Reviewing a nanobody against a glutaredoxin family protein

The starting design is a 119-residue nanobody (VHH), modelled against a glutaredoxin family protein from Nevskiaceae. All structures and outcomes here are computed, so they forecast binding and do not measure it. Numbering runs sequentially along each chain, not by an antibody scheme.

Target: MATADFILLGRPECHLCEDFEAELRAHWPADGALQLRVADVDDRGEWRMRYGARIPVLLDADGEVALEGRFDLQRWQAVCARVQNRGG

Starting design: QVQLVESGGGLVQPGGSLRLSCAASGFTIGDYLMYWVRQAPGKGPEWLSHMSRRGGRTKYTDSVKGRFTISRDNAKNTLYLQMNSLKPDDTAVYYCVAVGGYYSSEEYWGQGTQVTVSS

The binder sits along an acidic target helix. From CDR1, L33 lies against target E21 and A22, and Y35 against A22. In CDR2, R53, R57 and K59 form salt bridges with target E18, D19, E21 and E23, while framework W47 covers target A26. CDR3 meets target R25 and extends Y102 and Y103 over the target's neighbouring strands and loop, at G10 to P12, A39 and D40. This design is the first baseline, and only a predicted improvement replaces a baseline.

The first round swaps Y to W at position 103, and the variant is probably as good a binder as the baseline. The tyrosine rests on target P12, A39 and D40 and hydrogen-bonds to D40. Tryptophan gives up that bond but spreads onto R11 and V38, apparently an even trade. Y103 stays.

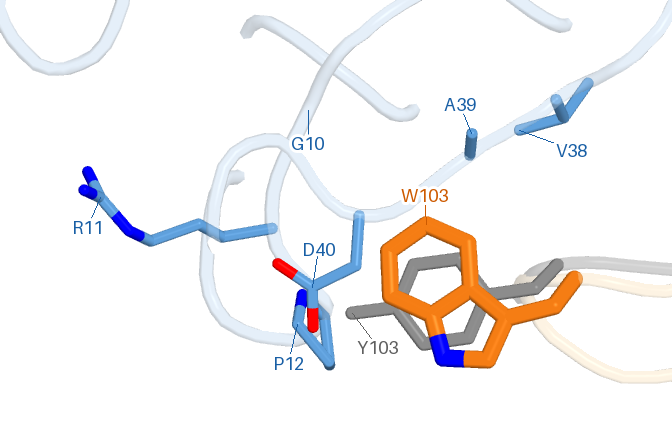
Y to W at position 103 near target G10 to P12 and V38 to D40, with the old side chain gray, the new one orange and target residues blue. Throughout, dashed lines are the polar contacts of just the one model drawn; a bond that most other predictions lack is treated as absent in the text.

With Y to K at position 35, one would expect much weaker binding than the baseline's. Y35 lies against target A22 and hydrogen-bonds to its backbone, whereas the lysine variant has no reliable placement on the target. Burying a charge beside that small nonpolar residue is a likely cost.

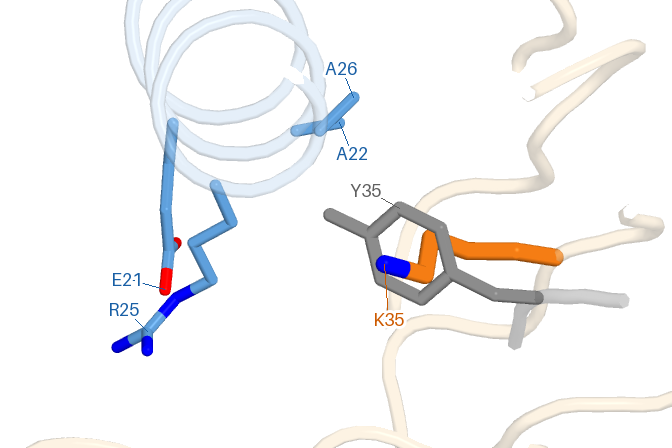
Y to K at position 35, beside target E21, A22, R25 and A26.

Round three combines L to V at position 33, R to S at 57, Y to R at 103 and S to D at 105. The predicted hold on the target is far looser, and the binding arrangement becomes uncertain. The swaps shorten the side chain against target E21 and A22, remove salt bridges to E18 and D19, replace the ring on P12 and put an acid near R25. No single swap can be blamed.

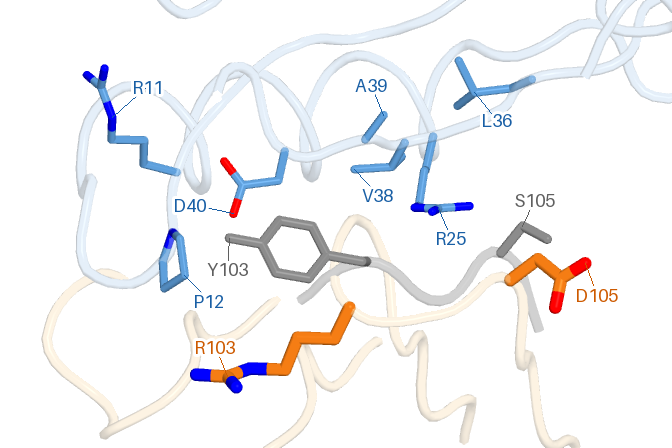
Y to R at position 103 and S to D at 105, laid onto the earlier pose near target P12, R25, L36 and D40.

Taken alone, Y to R at position 103 probably binds as well as the baseline. Arginine exchanges the tyrosine's packing and hydrogen bond for salt bridges to target D40 and D43, while binder Y102 settles onto A39 and D40. Charge pairing seems to make up for the ring, so this swap alone does not explain the previous round. The baseline stands.

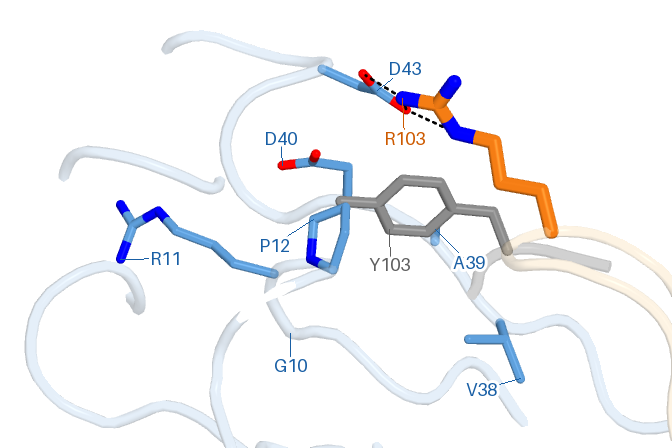
Y to R at position 103, with target P12, A39, D40 and D43.

Swapping R to G at position 53 should weaken binding greatly. R53 lies along target E18, hydrogen-bonds to it through the binder's backbone, and pairs with both E18 and E21. Glycine offers neither charge nor side-chain packing, which plausibly explains why the variant finds no convincing fit.

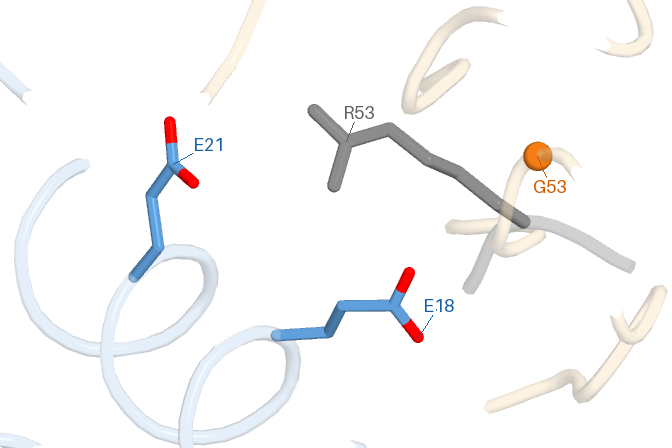
R to G at position 53, facing target E18 and E21.

Round six changes CDR3: Y to V at position 102, Y to W at 103, S to T at 105 and E to L at 107. The computed hold is tighter. V102 withdraws from target G10, R11 and P12, and W103 covers that loop along with V38, A39 and D40. T105 meets target R37, L107 grazes R25, and binder R54 gains a salt bridge to target E13. The smaller neighbour may give tryptophan room, but tryptophan alone made no difference, so the credit belongs to the set. All four swaps enter the baseline.

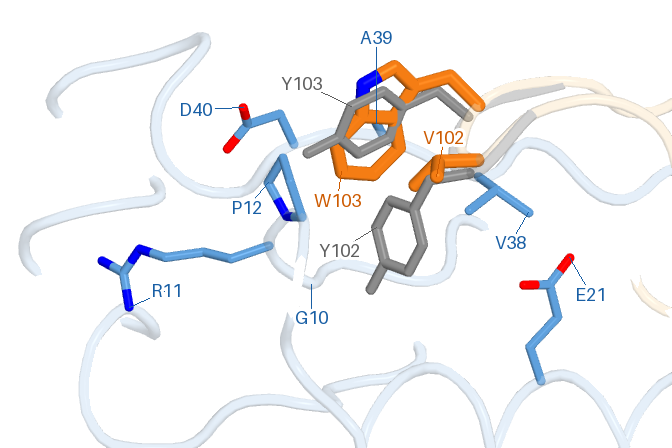
Y to W at position 103 and Y to V at 102, with target G10 to P12 and V38 to D40.

Against this baseline, R to N at position 53 is probably a far weaker binder, and it has no dependable pose. Asparagine can hydrogen-bond, but it is short and neutral, so it cannot reproduce the salt bridges to target E18 and E21. Polarity alone seems insufficient.

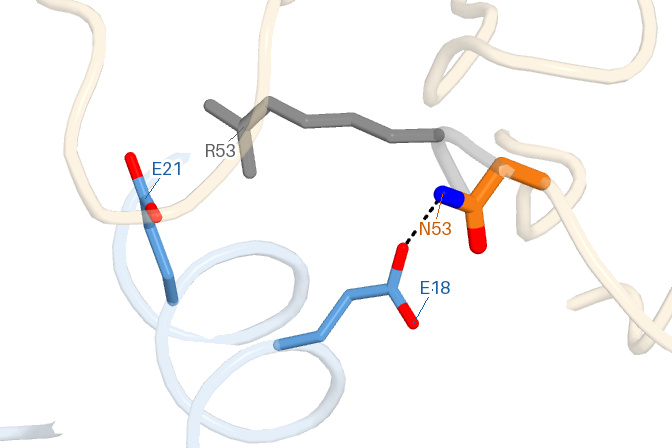
R to N at position 53, facing target E18 and E21.

One would expect W to I at position 103 to bind more weakly than the baseline. Isoleucine keeps target R11, P12, V38 and A39 but loses G10 and D40. Binder V102 and T105 pick up packing on target P12 and V38, respectively, apparently too little to replace the broad ring. W103 stays.

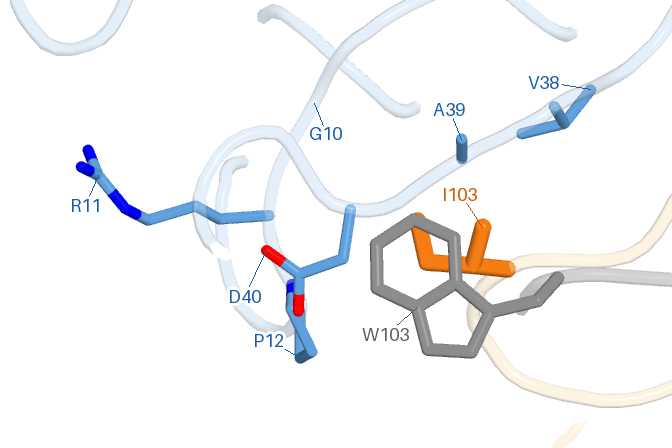
W to I at position 103, over target G10 to P12 and V38 to D40.

The next swap is R to E at position 57, and the predicted hold is much looser. R57 packs against and hydrogen-bonds to target H15, and pairs with E18 and D19. Glutamate would bring like charges together, a likely reason the binder no longer docks convincingly.

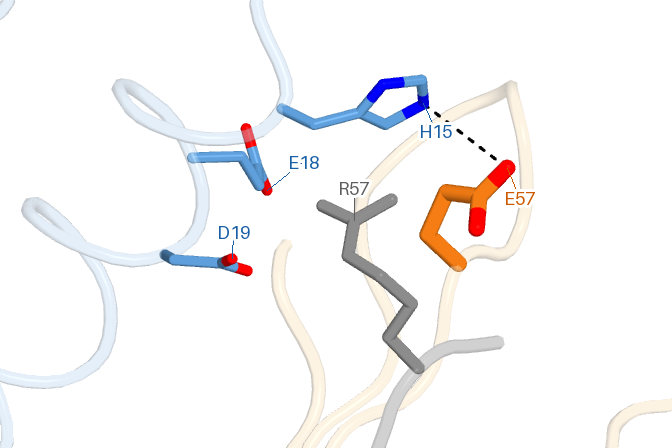
R to E at position 57, near target H15, E18 and D19.

With W to H at position 103, the variant is probably weaker than the baseline. Histidine hydrogen-bonds to target D43 but gives up the tryptophan's whole patch, and binder K59 stops packing on target E23. Being aromatic does not seem enough. Tyrosine, tryptophan and arginine all reach target D40, which the shorter isoleucine and histidine miss.

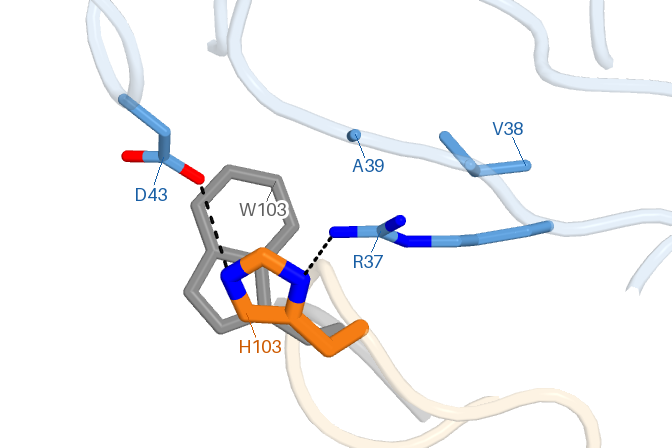
W to H at position 103, with the old binder laid onto the new pose near target R37, V38, A39 and D43.

For L to S at position 33, one would expect a large loss of binding. Leucine supplies a nonpolar surface against target E21 and A22. Serine probably leaves a gap there, and the modelled complex becomes unreliable.

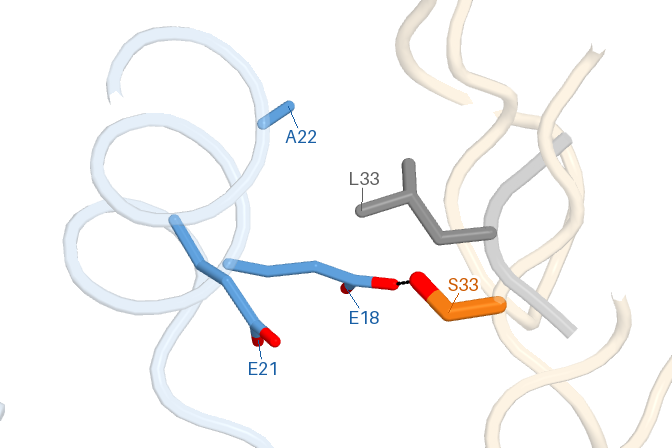
L to S at position 33, beside target E18, E21 and A22.

Round twelve swaps R to K at position 53. The computed hold is far looser, with no trustworthy placement, although the charge is kept. Together with glycine and asparagine, this suggests that spanning target E18 and E21 takes arginine's longer reach and broad guanidinium group.

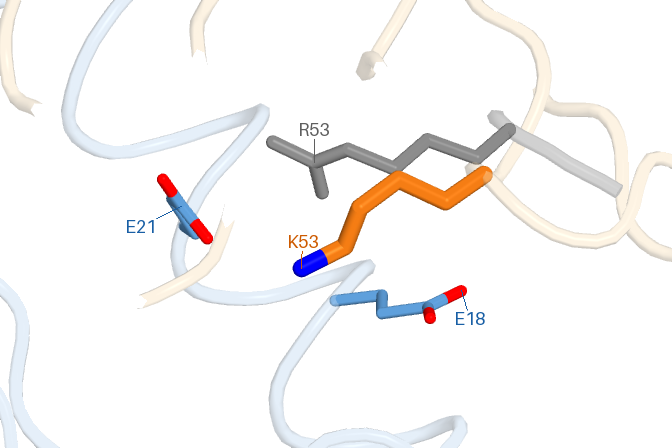
R to K at position 53, facing target E18 and E21.

Combining S to D at position 52, R to D at 54, K to R at 59 and Y102's replacement, V, to R at 102 probably gives a much weaker binder. In the baseline these residues meet target E18, E13, E23 and, lightly, V38, in that order. The variant has no settled pose. Repulsion between the new aspartates and target E18 and E13 is plausible, but the swaps are not tested separately.

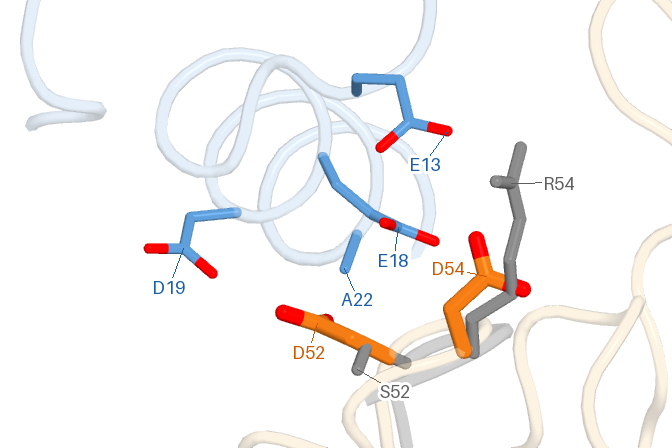
R to D at position 54 and S to D at 52, near target E13, E18, D19 and A22.

One would expect Y to T at position 35 to bind more tightly than the baseline. Threonine loses the hydrogen bond to target A22 and only brushes that residue. Around it, binder L33 gains target E18, V37 gains A26 and W47 gains E23. The salt bridge from binder R54 to target E13 goes, as do R57's side-chain hydrogen bond to H15 and K59's packing on E23. A compact, neutral residue may let the helix settle against the binder, which long, charged lysine would not allow. T35 joins the baseline.

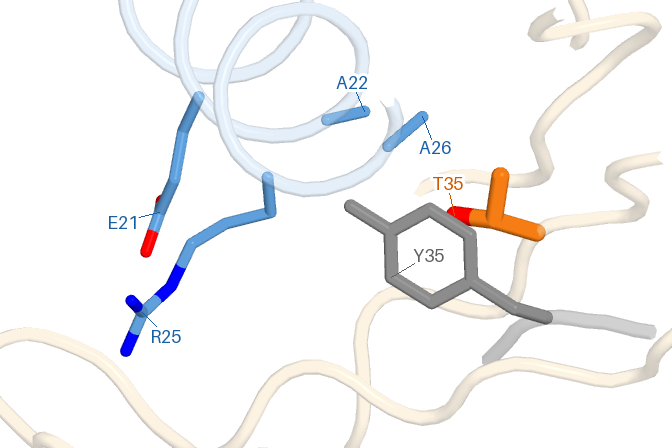
Y to T at position 35, beside target E21, A22, R25 and A26.

Round fifteen brings L to F at position 33, T to S at 35, T to I at 105 and L to F at 107. The predicted hold is far looser, and the fit is uncertain. In the current baseline, L33 and T35 face target A22, while T105 hydrogen-bonds through its backbone to target R25 and L107 lies against R25. Bulkier residues could crowd either site, though the cause cannot be isolated.

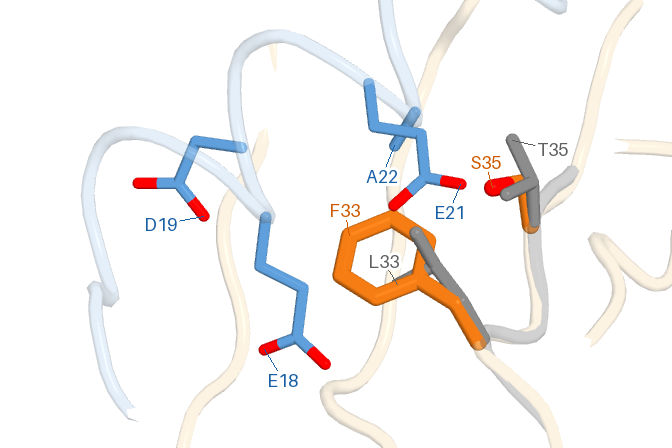
L to F at position 33 and T to S at 35, laid onto the earlier pose near target E18, D19, E21 and A22.

The variant with S to H at position 52 is probably a stronger binder than the baseline. Serine by now hydrogen-bonds to target E18. Histidine keeps that bond, adds one to D19 and packs on H15 and E18, and binder R53 also gains packing on E18. Binder R57 loses its salt bridges to E18 and D19 and shifts its hydrogen bond from the backbone of target H15 to the side chain. The ring seems to more than repay those losses, and H52 is carried forward.

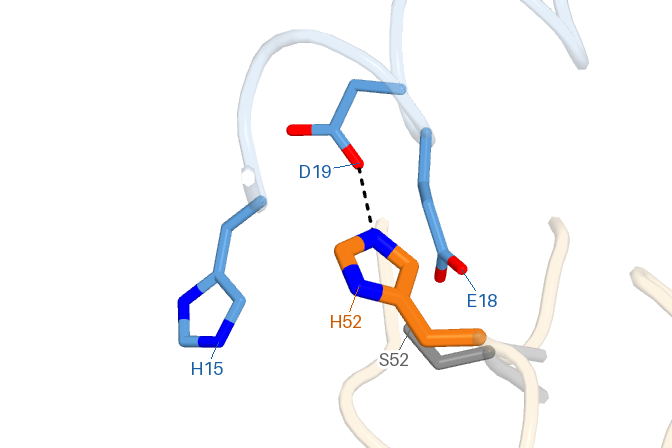
S to H at position 52, with target H15, E18 and D19.

Swapping E to R at position 106 should weaken binding. The glutamate only skims target R25, and arginine makes no lasting contact. The backbone hydrogen bond to R25 passes from binder T105 to S104, and binder V99 loses target E21. A positive charge near R25 may displace the loop, though these contacts leave the cause unclear. E106 stays.

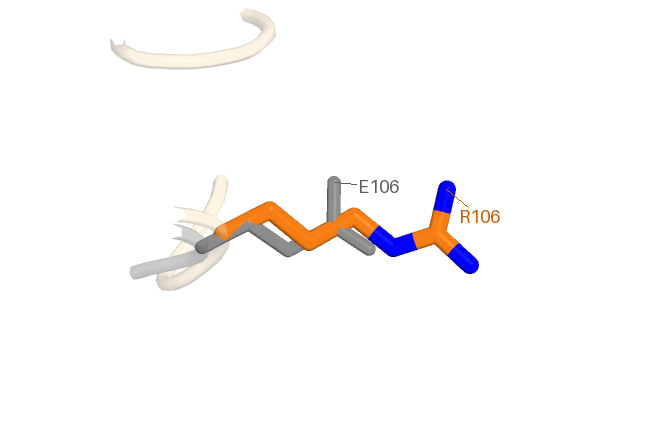
E to R at position 106, with no target residue close enough to be drawn.

With L to Y at position 33, the computed hold is much looser and no credible pose emerges. L33 fits against target E18, E21 and A22, where a rigid ring is probably too bulky. Since serine also fares badly, the site seems to select for both size and nonpolar character.

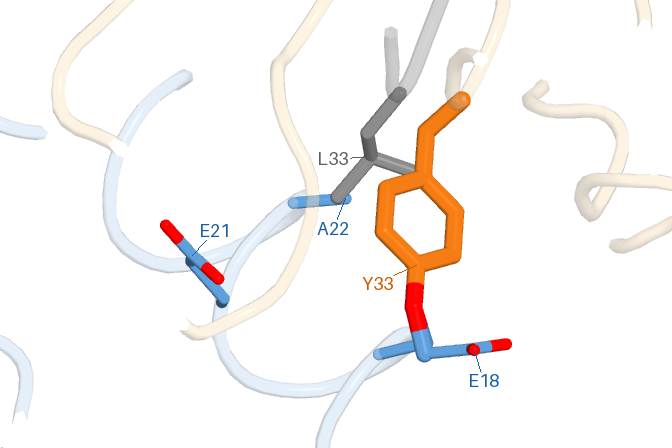
L to Y at position 33, beside target E18, E21 and A22.

The best design overall is the baseline from round sixteen, carrying T35, H52, V102, W103, T105 and L107. It is predicted to bind far better than the start, with a confidently modelled interface.

Final design: QVQLVESGGGLVQPGGSLRLSCAASGFTIGDYLMTWVRQAPGKGPEWLSHMHRRGGRTKYTDSVKGRFTISRDNAKNTLYLQMNSLKPDDTAVYYCVAVGGVWSTELYWGQGTQVTVSS

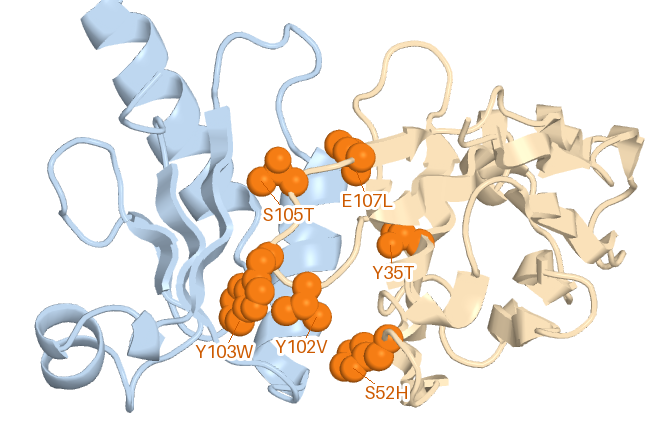
The whole final complex, with the target pale blue, the binder pale orange and side chains that differ from the start as orange spheres.

On the target's helix, the predictions favor arginine at binder position 53 to span E18 and E21, and leucine at 33 against E18, E21 and A22. Every replacement tried at either position fares badly. They also favor histidine at 52 to engage target H15, E18 and D19, and a compact, neutral threonine at 35. In the best design, binder R57 holds target H15, K59 pairs with E23, and framework V37 and W47 cover A26.

On the strands and loop, the predictions favor a large side chain at binder position 103 that reaches target D40, with tryptophan covering the most. Its supporting V102, T105 and L107 are favored only as a group, the latter two meeting target R25. The things to avoid are an acid at binder position 57, and probably elsewhere opposite the helix's acids, along with lysine at 35, much smaller or bulkier residues at 33, shorter ones at 103 and arginine at 106.